# Designing a minibinder for a Trm112 family protein from Planctomycetota

Target sequence: MISPELLAILRCPMDPSNTPLEEQDNALLCTRCKVVFPHRDGFPSLLIEEALLPEGCSSIDQLPCQQGR

Starting binder: SKDKKKLISEIIFILSTFIIEYVLEEANEPAFSADQLRKLLDLLDSVSPSELAEKIKAQIKEMLSLPKLGLSKKEVKKIIRKQKNKMIEIVLSQ

Backbone model:
Amino acid sequence: MISPELLAILRCPMDPSNTPLEEQDNALLCTRCKVVFPHRDGFPSLLIEEALLPEGCSSIDQLPCQQGR
Amino acid sequence: SKDKKKLISEIIFILSTFIIEYVLEEANEPAFSADQLRKLLDLLDSVSPSELAEKIKAQIKEMLSLPKLGLSKKEVKKIIRKQKNKMIEIVLSQ
């Protein structure tokens, strides 16, 4: 479980609106774009290259937060 | 305490990842705002003994300077990851 103080500071690295993140099992979820950032080595990492895209999404450009690029 | 050591280790991990992914790689338009970076450093100061916080900040500053040494991005990332792991190991062992 991520420390609450740190979770309160972190924001989705892909969302220009700086959407807060929600904790899942060994991952962080952006509640707007639905991208999942798995932990790395047991730590929160927010690595874009390891991000899991939501169902029906085949590329980052299709995410809701990327509309109007 | 163990909770504080865990938090300090998480901050080190996030700051090192920020340098690799968003400063060195230029992979995204600003992932961390200056405000978020400031909040992370303030949190580090609030939970760490001052000597430990100073050592961590000095190491982070050194990581930011690594690209100036003429090393490839791959070599710089490898060094940053190694230093990150070493700092976390030190924190968790105290």

All structures and outcomes described here are computed predictions, not measurements.

## S9I and F13Y

What happens when the binder's first helix takes the replacements S9I and F13Y? The variant ranks better and becomes the parent, the design on which later variants are built. Binder Ile9 meets target Phe43 as serine did, but with more hydrophobic surface. Binder Tyr13 keeps phenylalanine's contacts with target Arg40 and Phe43, gives up Pro44 and Ser45, and hydrogen-bonds to Asp41. Either replacement could account for the gain.

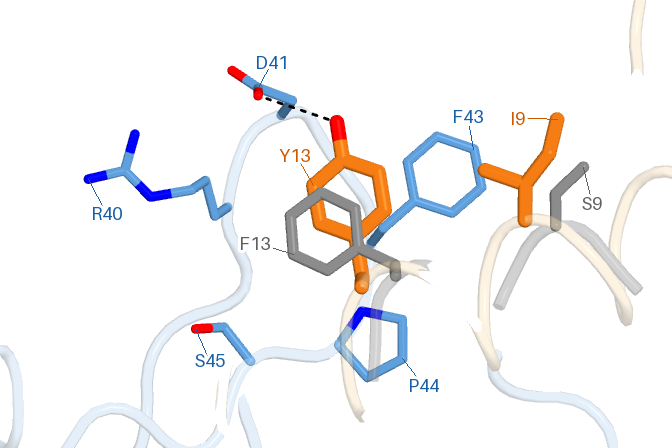
S9I and F13Y beside target Arg40, Asp41 and Phe43, with old side chains gray, new ones orange and target residues blue. Dashes in these pictures mark polar contacts in a single prediction; the text follows the consensus of the predictions, so the two can differ.

## K6R and F32Y

How do K6R in helix 1 and F32Y in a loop fare? Predicted binding is about the same, and the parent stays. Binder Arg6 trades lysine's hydrogen bond to the target's Met1 backbone for one to Gly42, and rests on Phe43. Binder Tyr32, where phenylalanine had no stable contact, hydrogen-bonds to the backbone of target Arg11 and Cys12. A salt bridge from binder Arg81 to target Glu50 disappears, perhaps offsetting these additions.

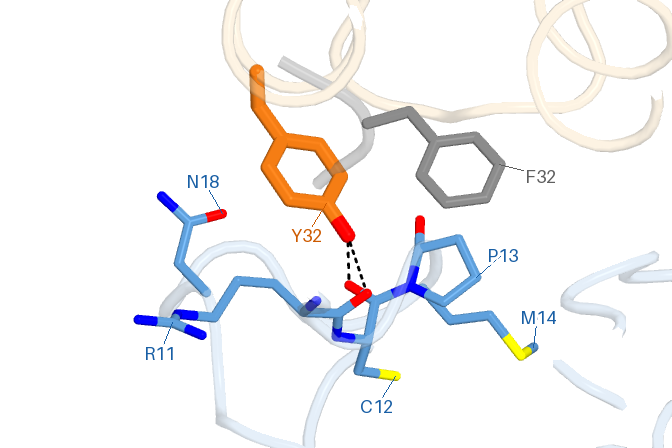
F32Y near target Arg11, Cys12, Pro13 and Asn18, with the old binder superimposed on the new pose.

## K6E, E10W and K77Y

What follows from K6E and E10W in helix 1, with K77Y in helix 4? The modelled interface deteriorates sharply, so none is kept. Binder Glu10 hydrogen-bonded to the side chain and backbone of target Ser3; tryptophan covers nearby residues but makes neither bond. Binder Glu6 loses hold of the target, and Tyr77 gives up a salt bridge to target Glu49. Added bulk apparently cannot repay the lost polar contacts.

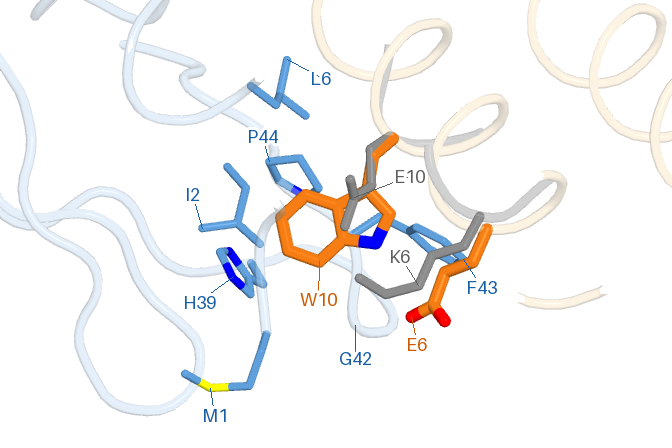
E10W and K6E near target Met1, Ile2, Leu6, Phe43 and Pro44.

## K6Q and I14Y

How does helix 1 respond to K6Q and I14Y? This variant underperforms in silico and is dropped. Binder Ile14 sat against target Leu10, Pro44 and Leu46. Tyrosine keeps the leucines and hydrogen-bonds to the Pro44 backbone, but binder Glu10 loses its packing on target Ile2 and Pro44, suggesting crowding. Binder Gln6 also lacks lysine's bond to target Met1.

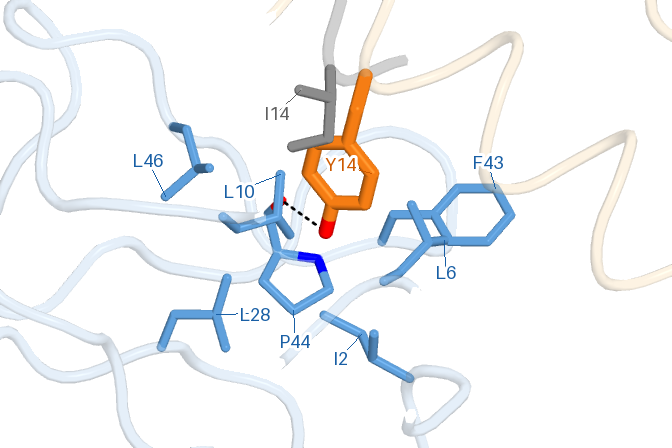
I14Y among target Ile2, Leu10, Pro44 and Leu46.

## Y13H and Q36L

What about Y13H in helix 1 with Q36L in helix 2? Predicted binding is weaker, and the parent remains. Binder His13 still touches target Phe43 but exchanges tyrosine's hydrogen bond to Asp41 for one to the Arg40 backbone. Binder Leu36 leaves target Arg11, where glutamine lay, and only grazes Ile9 and Leu10. Either change could be responsible.

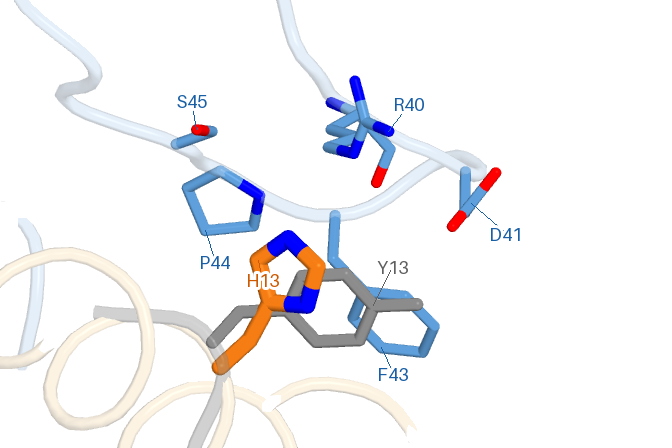
Y13H beside target Arg40, Asp41 and Phe43.

## K6R, E21N and A27Y

What comes of K6R and E21N in helix 1, plus A27Y in the following loop? The modelled interface improves, and this variant becomes the parent. Binder Glu21 hydrogen-bonded to the backbone of target Ile48; asparagine, whose amide can both donate and accept, also bonds to that of Leu46. Binder Tyr27 reaches target Ile48, where alanine had no lasting contact, and binder Arg6 again engages target Gly42 and Phe43. Since K6R brought no gain alongside F32Y, the other two replacements are likelier contributors, though neither is isolated.

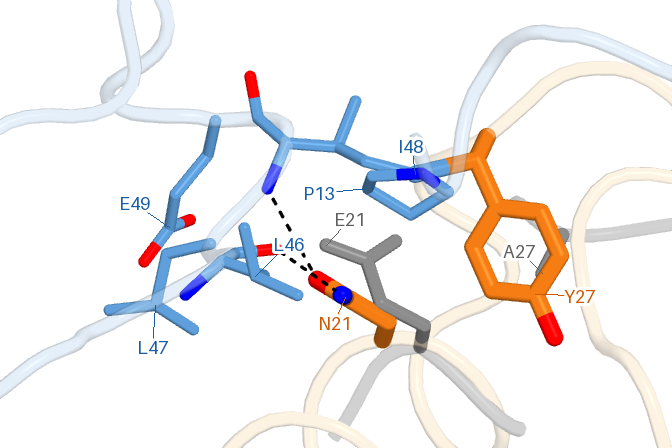
E21N and A27Y near target Leu46, Leu47 and Ile48.

## I14A, T17V and I20V

How do I14A, T17V and I20V, all in helix 1, affect the new parent? The variant ranks far worse and is discarded. Binder Ala14 barely reaches target Leu10, leaving isoleucine's hydrophobic patch largely uncovered. Binder Val17 keeps threonine's contacts with target Ser45, Leu46 and Leu47, and binder Val20 still meets Leu47. Lost packing at position 14 is the most visible cause, although the valines may contribute.

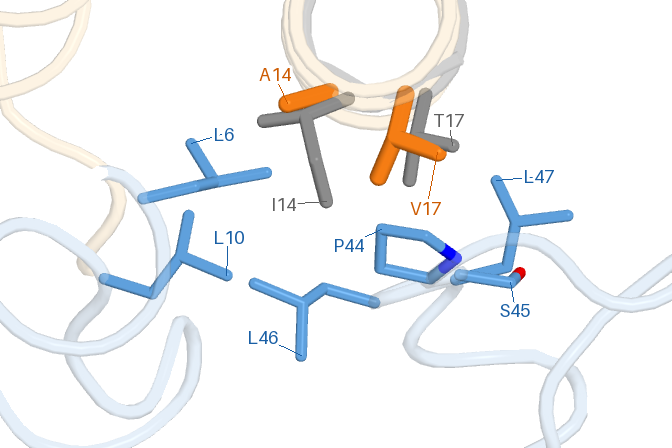
T17V and I14A beside target Leu10 and the stretch from Pro44 to Leu47.

## L7V and E10K

What is the effect of L7V and E10K in helix 1? The pair is predicted to be very harmful and is not kept. Binder Lys10 bonds to the target's Met1 backbone in place of Ser3, and no longer packs against Ile2 or Leu6. Binder Arg6 lets go of the target too. Binder Leu7 had only glancing contacts for valine to lose, so the charge reversal seems the likelier cause.

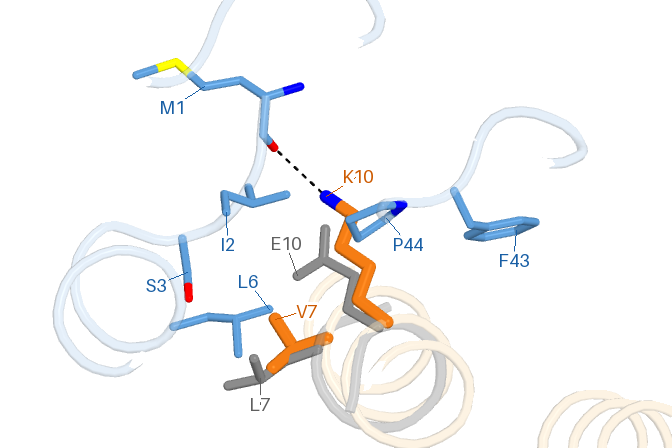
E10K and L7V near target Met1, Ile2, Ser3 and Leu6.

## E10D and I14A

Where do E10D and I14A, a helical turn apart, leave the design? It ranks worse, so the parent stands. Binder Asp10 keeps the negative charge and touches target Leu6 and Pro44, but loses the bonds to Ser3, probably because it is shorter. Binder Ala14 again only brushes the hydrophobic patch. Charge alone seems insufficient to reproduce glutamate's contacts, though the two costs cannot be separated.

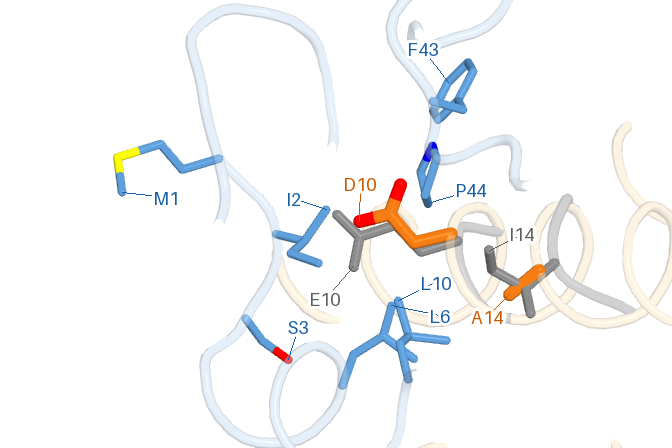
E10D and I14A near target Ser3, Leu6, Leu10 and Pro44.

## R6A, N21D and Y27L

What if the binder takes R6A, N21D and Y27L? Predicted binding is much weaker, and the variant is set aside. Binder Ala6 and Leu27 hold no stable target contacts, unlike the larger residues they replace. Binder Asp21 still touches target Ile48 but loses the backbone hydrogen bonds to Leu46 and Ile48. Aspartate resembles asparagine in shape, yet cannot donate to a backbone carbonyl, which may explain part of the decline.

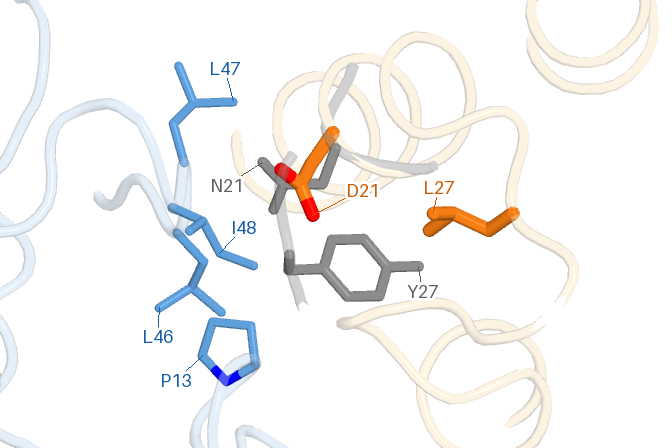
N21D and Y27L near target Leu46, Leu47 and Ile48.

## I9A, Y13V and L43Y

How do I9A and Y13V in helix 1 combine with L43Y in helix 2? The variant underperforms badly in silico and is dropped. The binder shifts on the target, and its Val13 meets target Leu10 and Pro44 instead of Arg40, Asp41 and Phe43. Binder Ala9 still touches target Phe43, while binder Tyr43 gains a bond to target Ser3 but leaves Ile9. The larger side chains at binder positions 9 and 13 may help hold the pose.

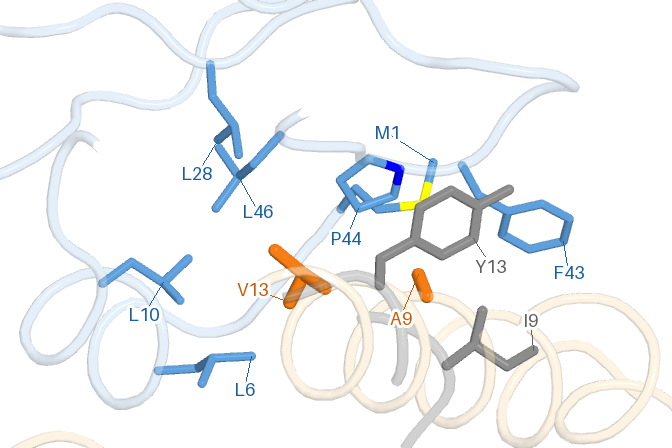
Y13V and I9A near target Leu10, Phe43 and Pro44, with the old binder superimposed on the new pose.

## I11V, E26W and K77E

What results from I11V in helix 1, E26W in the loop and K77E in helix 4? Together they are predicted to be harmless, without displacing the parent. Binder Trp26 removes a negative charge near target Glu49 and lies against Ile48 and Ile60. Binder Glu77, however, turns a salt bridge with that same glutamate into a repulsion, so the effects may cancel. Binder Val11, like isoleucine, just grazes target Leu6.

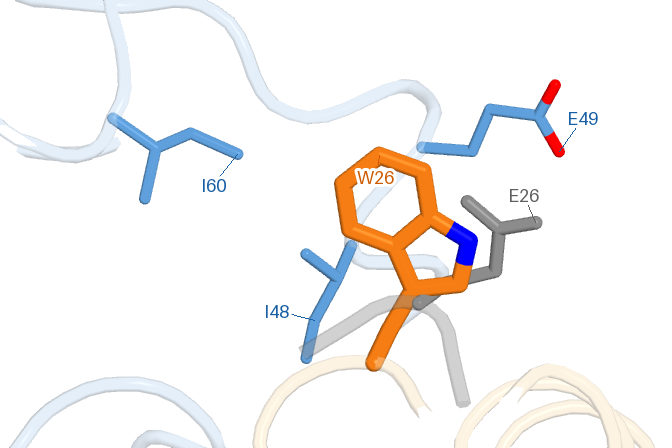
E26W beside target Ile48, Glu49 and Ile60.

## F32R and R81M

How does the binder fare with F32R in the loop and R81M in helix 4? It ranks about the same, and the parent is retained. Binder Arg32 hydrogen-bonds to the backbone of target Cys12, Pro13 and Asp15, which phenylalanine's side chain could not do. Binder Met81 replaces a repulsion from target Arg40 with packing, but forfeits a salt bridge to Glu49. As with F32Y, new bonds from this loop bring no net gain.

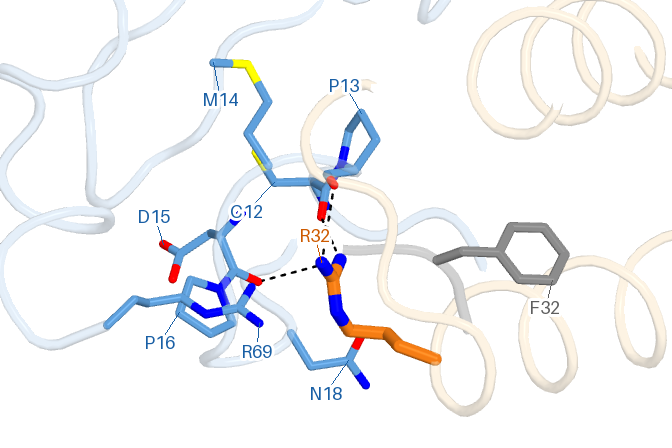
F32R near target Cys12, Pro13, Asp15 and Asn18, with the old binder superimposed on the new pose.

## Y13H, A31F and L43F

What do Y13H in helix 1, A31F in the loop and L43F in helix 2 do together? Predicted binding is essentially unchanged, and none is carried forward. Binder His13 keeps only target Phe43, while binder Phe31 extends alanine's contact with target Pro13 to Asp15 and Pro16. The binder's new Phe43 covers target Glu5, Leu6 and Ile9, as leucine did. Either the loop packing compensates for histidine, or tyrosine's bond to target Asp41 matters only modestly.

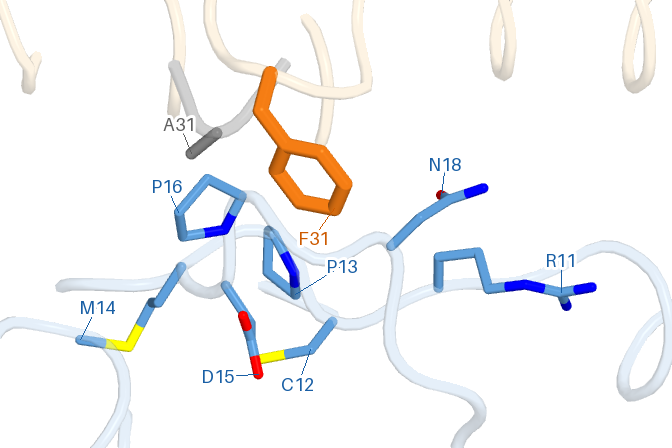
A31F beside target Pro13, Asp15 and Pro16.

## E10V and E26F

What is the outcome of E10V in helix 1 with E26F in the loop? The modelled interface deteriorates greatly, and the parent stays. Binder Val10 touches target Leu6 and Pro44 but cannot hydrogen-bond to Ser3 through its side chain. Binder Phe26 finds no stable partner, unlike tryptophan earlier, and binder Arg6 and Tyr27 lose their contacts. Removing glutamate at position 10 is again a plausible cause.

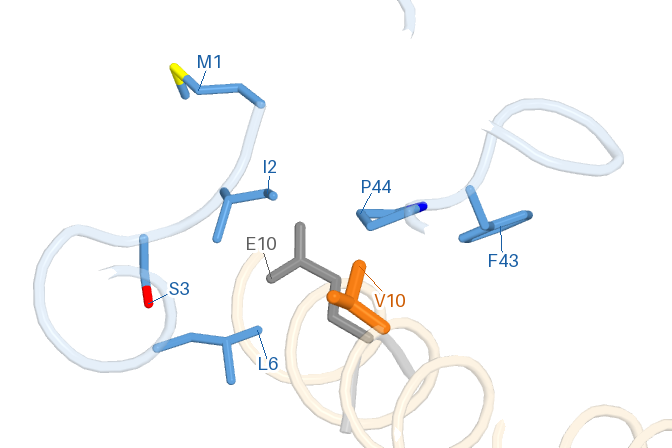
E10V near target Ser3, Leu6 and Pro44.

## E26L, E29L and K78R

How do the loop replacements E26L and E29L behave with K78R in helix 4? The variant ranks far worse and is not kept. No reliable pose is predicted, so its contacts cannot be read. In the parent, binder Glu26 sits near the like-charged target Glu49, binder Glu29 scarcely reaches target Arg69, and binder Lys78 has no consistent partner. These contacts do not explain the result.

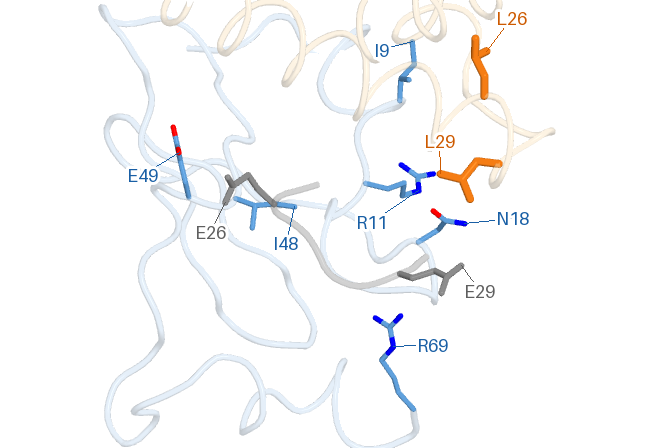
E29L and E26L near target Ile48, Glu49 and Arg69, with the variant superimposed on the parent's pose.

## I9F, E10L and N28L

What happens with I9F and E10L in helix 1 and N28L in the loop? Predicted binding is far weaker, and the variant is discarded. Binder Leu10 preserves packing against target Leu6, Phe43 and Pro44 but loses the bonds to Ser3. Binder Phe9 meets target Phe43 more lightly than isoleucine did, and binder Leu28 gains only a faint touch on target Pro13. Binder Arg6 and Tyr13 lose their hydrogen bonds too, suggesting that these neighbouring contacts depend on one another.

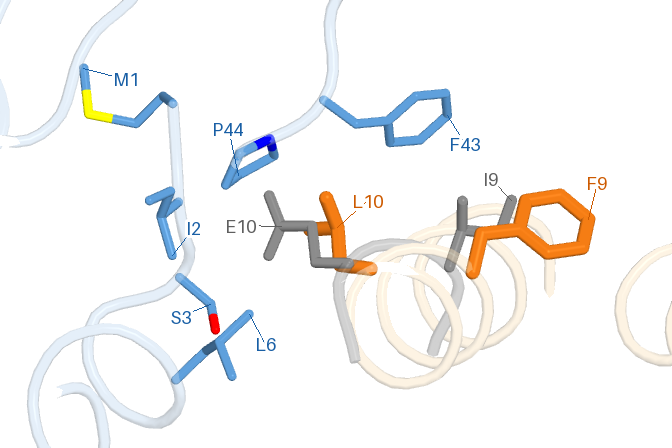
E10L and I9F near target Ser3, Leu6, Phe43 and Pro44.

## What the target wants from a binder

The best design carries K6R, S9I, F13Y, E21N and A27Y. It ranks far better than the start, and its interface is predicted with confidence.

Final binder: SKDKKRLIIEIIYILSTFIINYVLEEYNEPAFSADQLRKLLDLLDSVSPSELAEKIKAQIKEMLSLPKLGLSKKEVKKIIRKQKNKMIEIVLSQ

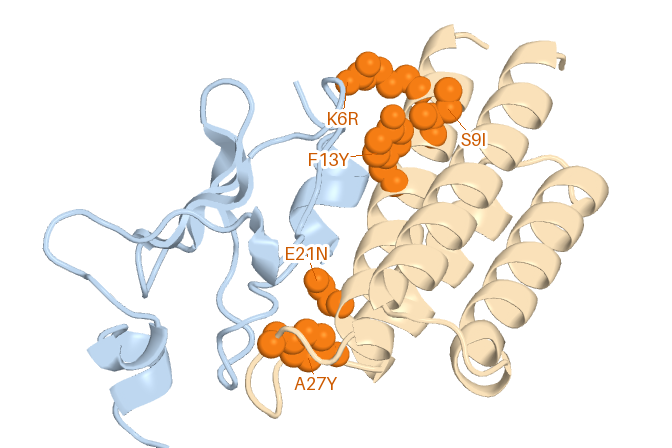
The final complex, with the target pale blue, the binder pale orange and side chains that differ from the start shown as orange spheres.

The predictions favor a first helix laid along the target's Arg40 to Ile48 stretch, with binder Glu10 hydrogen-bonding to target Ser3. Every variant replacing that glutamate ranks lower, though each has other replacements too. Around target Phe43, they favor arginine at binder position 6, isoleucine at 9 and an aromatic ring at 13, preferably tyrosine, which reaches target Asp41. Binder position 14 suits a medium-sized hydrophobic side chain, since variants with alanine or tyrosine both underperform in silico.

Further along, the preferred design keeps binder Thr17 and Ile20 against target Leu47, uses the amide of Asn21 to bond to the target backbone, and places Tyr27 on target Ile48. In helix 2, binder Lys39, Leu40 and Leu43 cover target Ile9, while binder Gln36 holds target Arg11.

Extra contacts from binder positions 31 and 32 bring no net predicted gain, and the salt bridges from 77 and 81 can each be traded away. The predictions argue against replacing binder Glu10, shrinking the hydrophobic side chains of helix 1, putting aspartate at 21, or changing both loop glutamates, 26 and 29, to leucine, though each warning rests on combined replacements.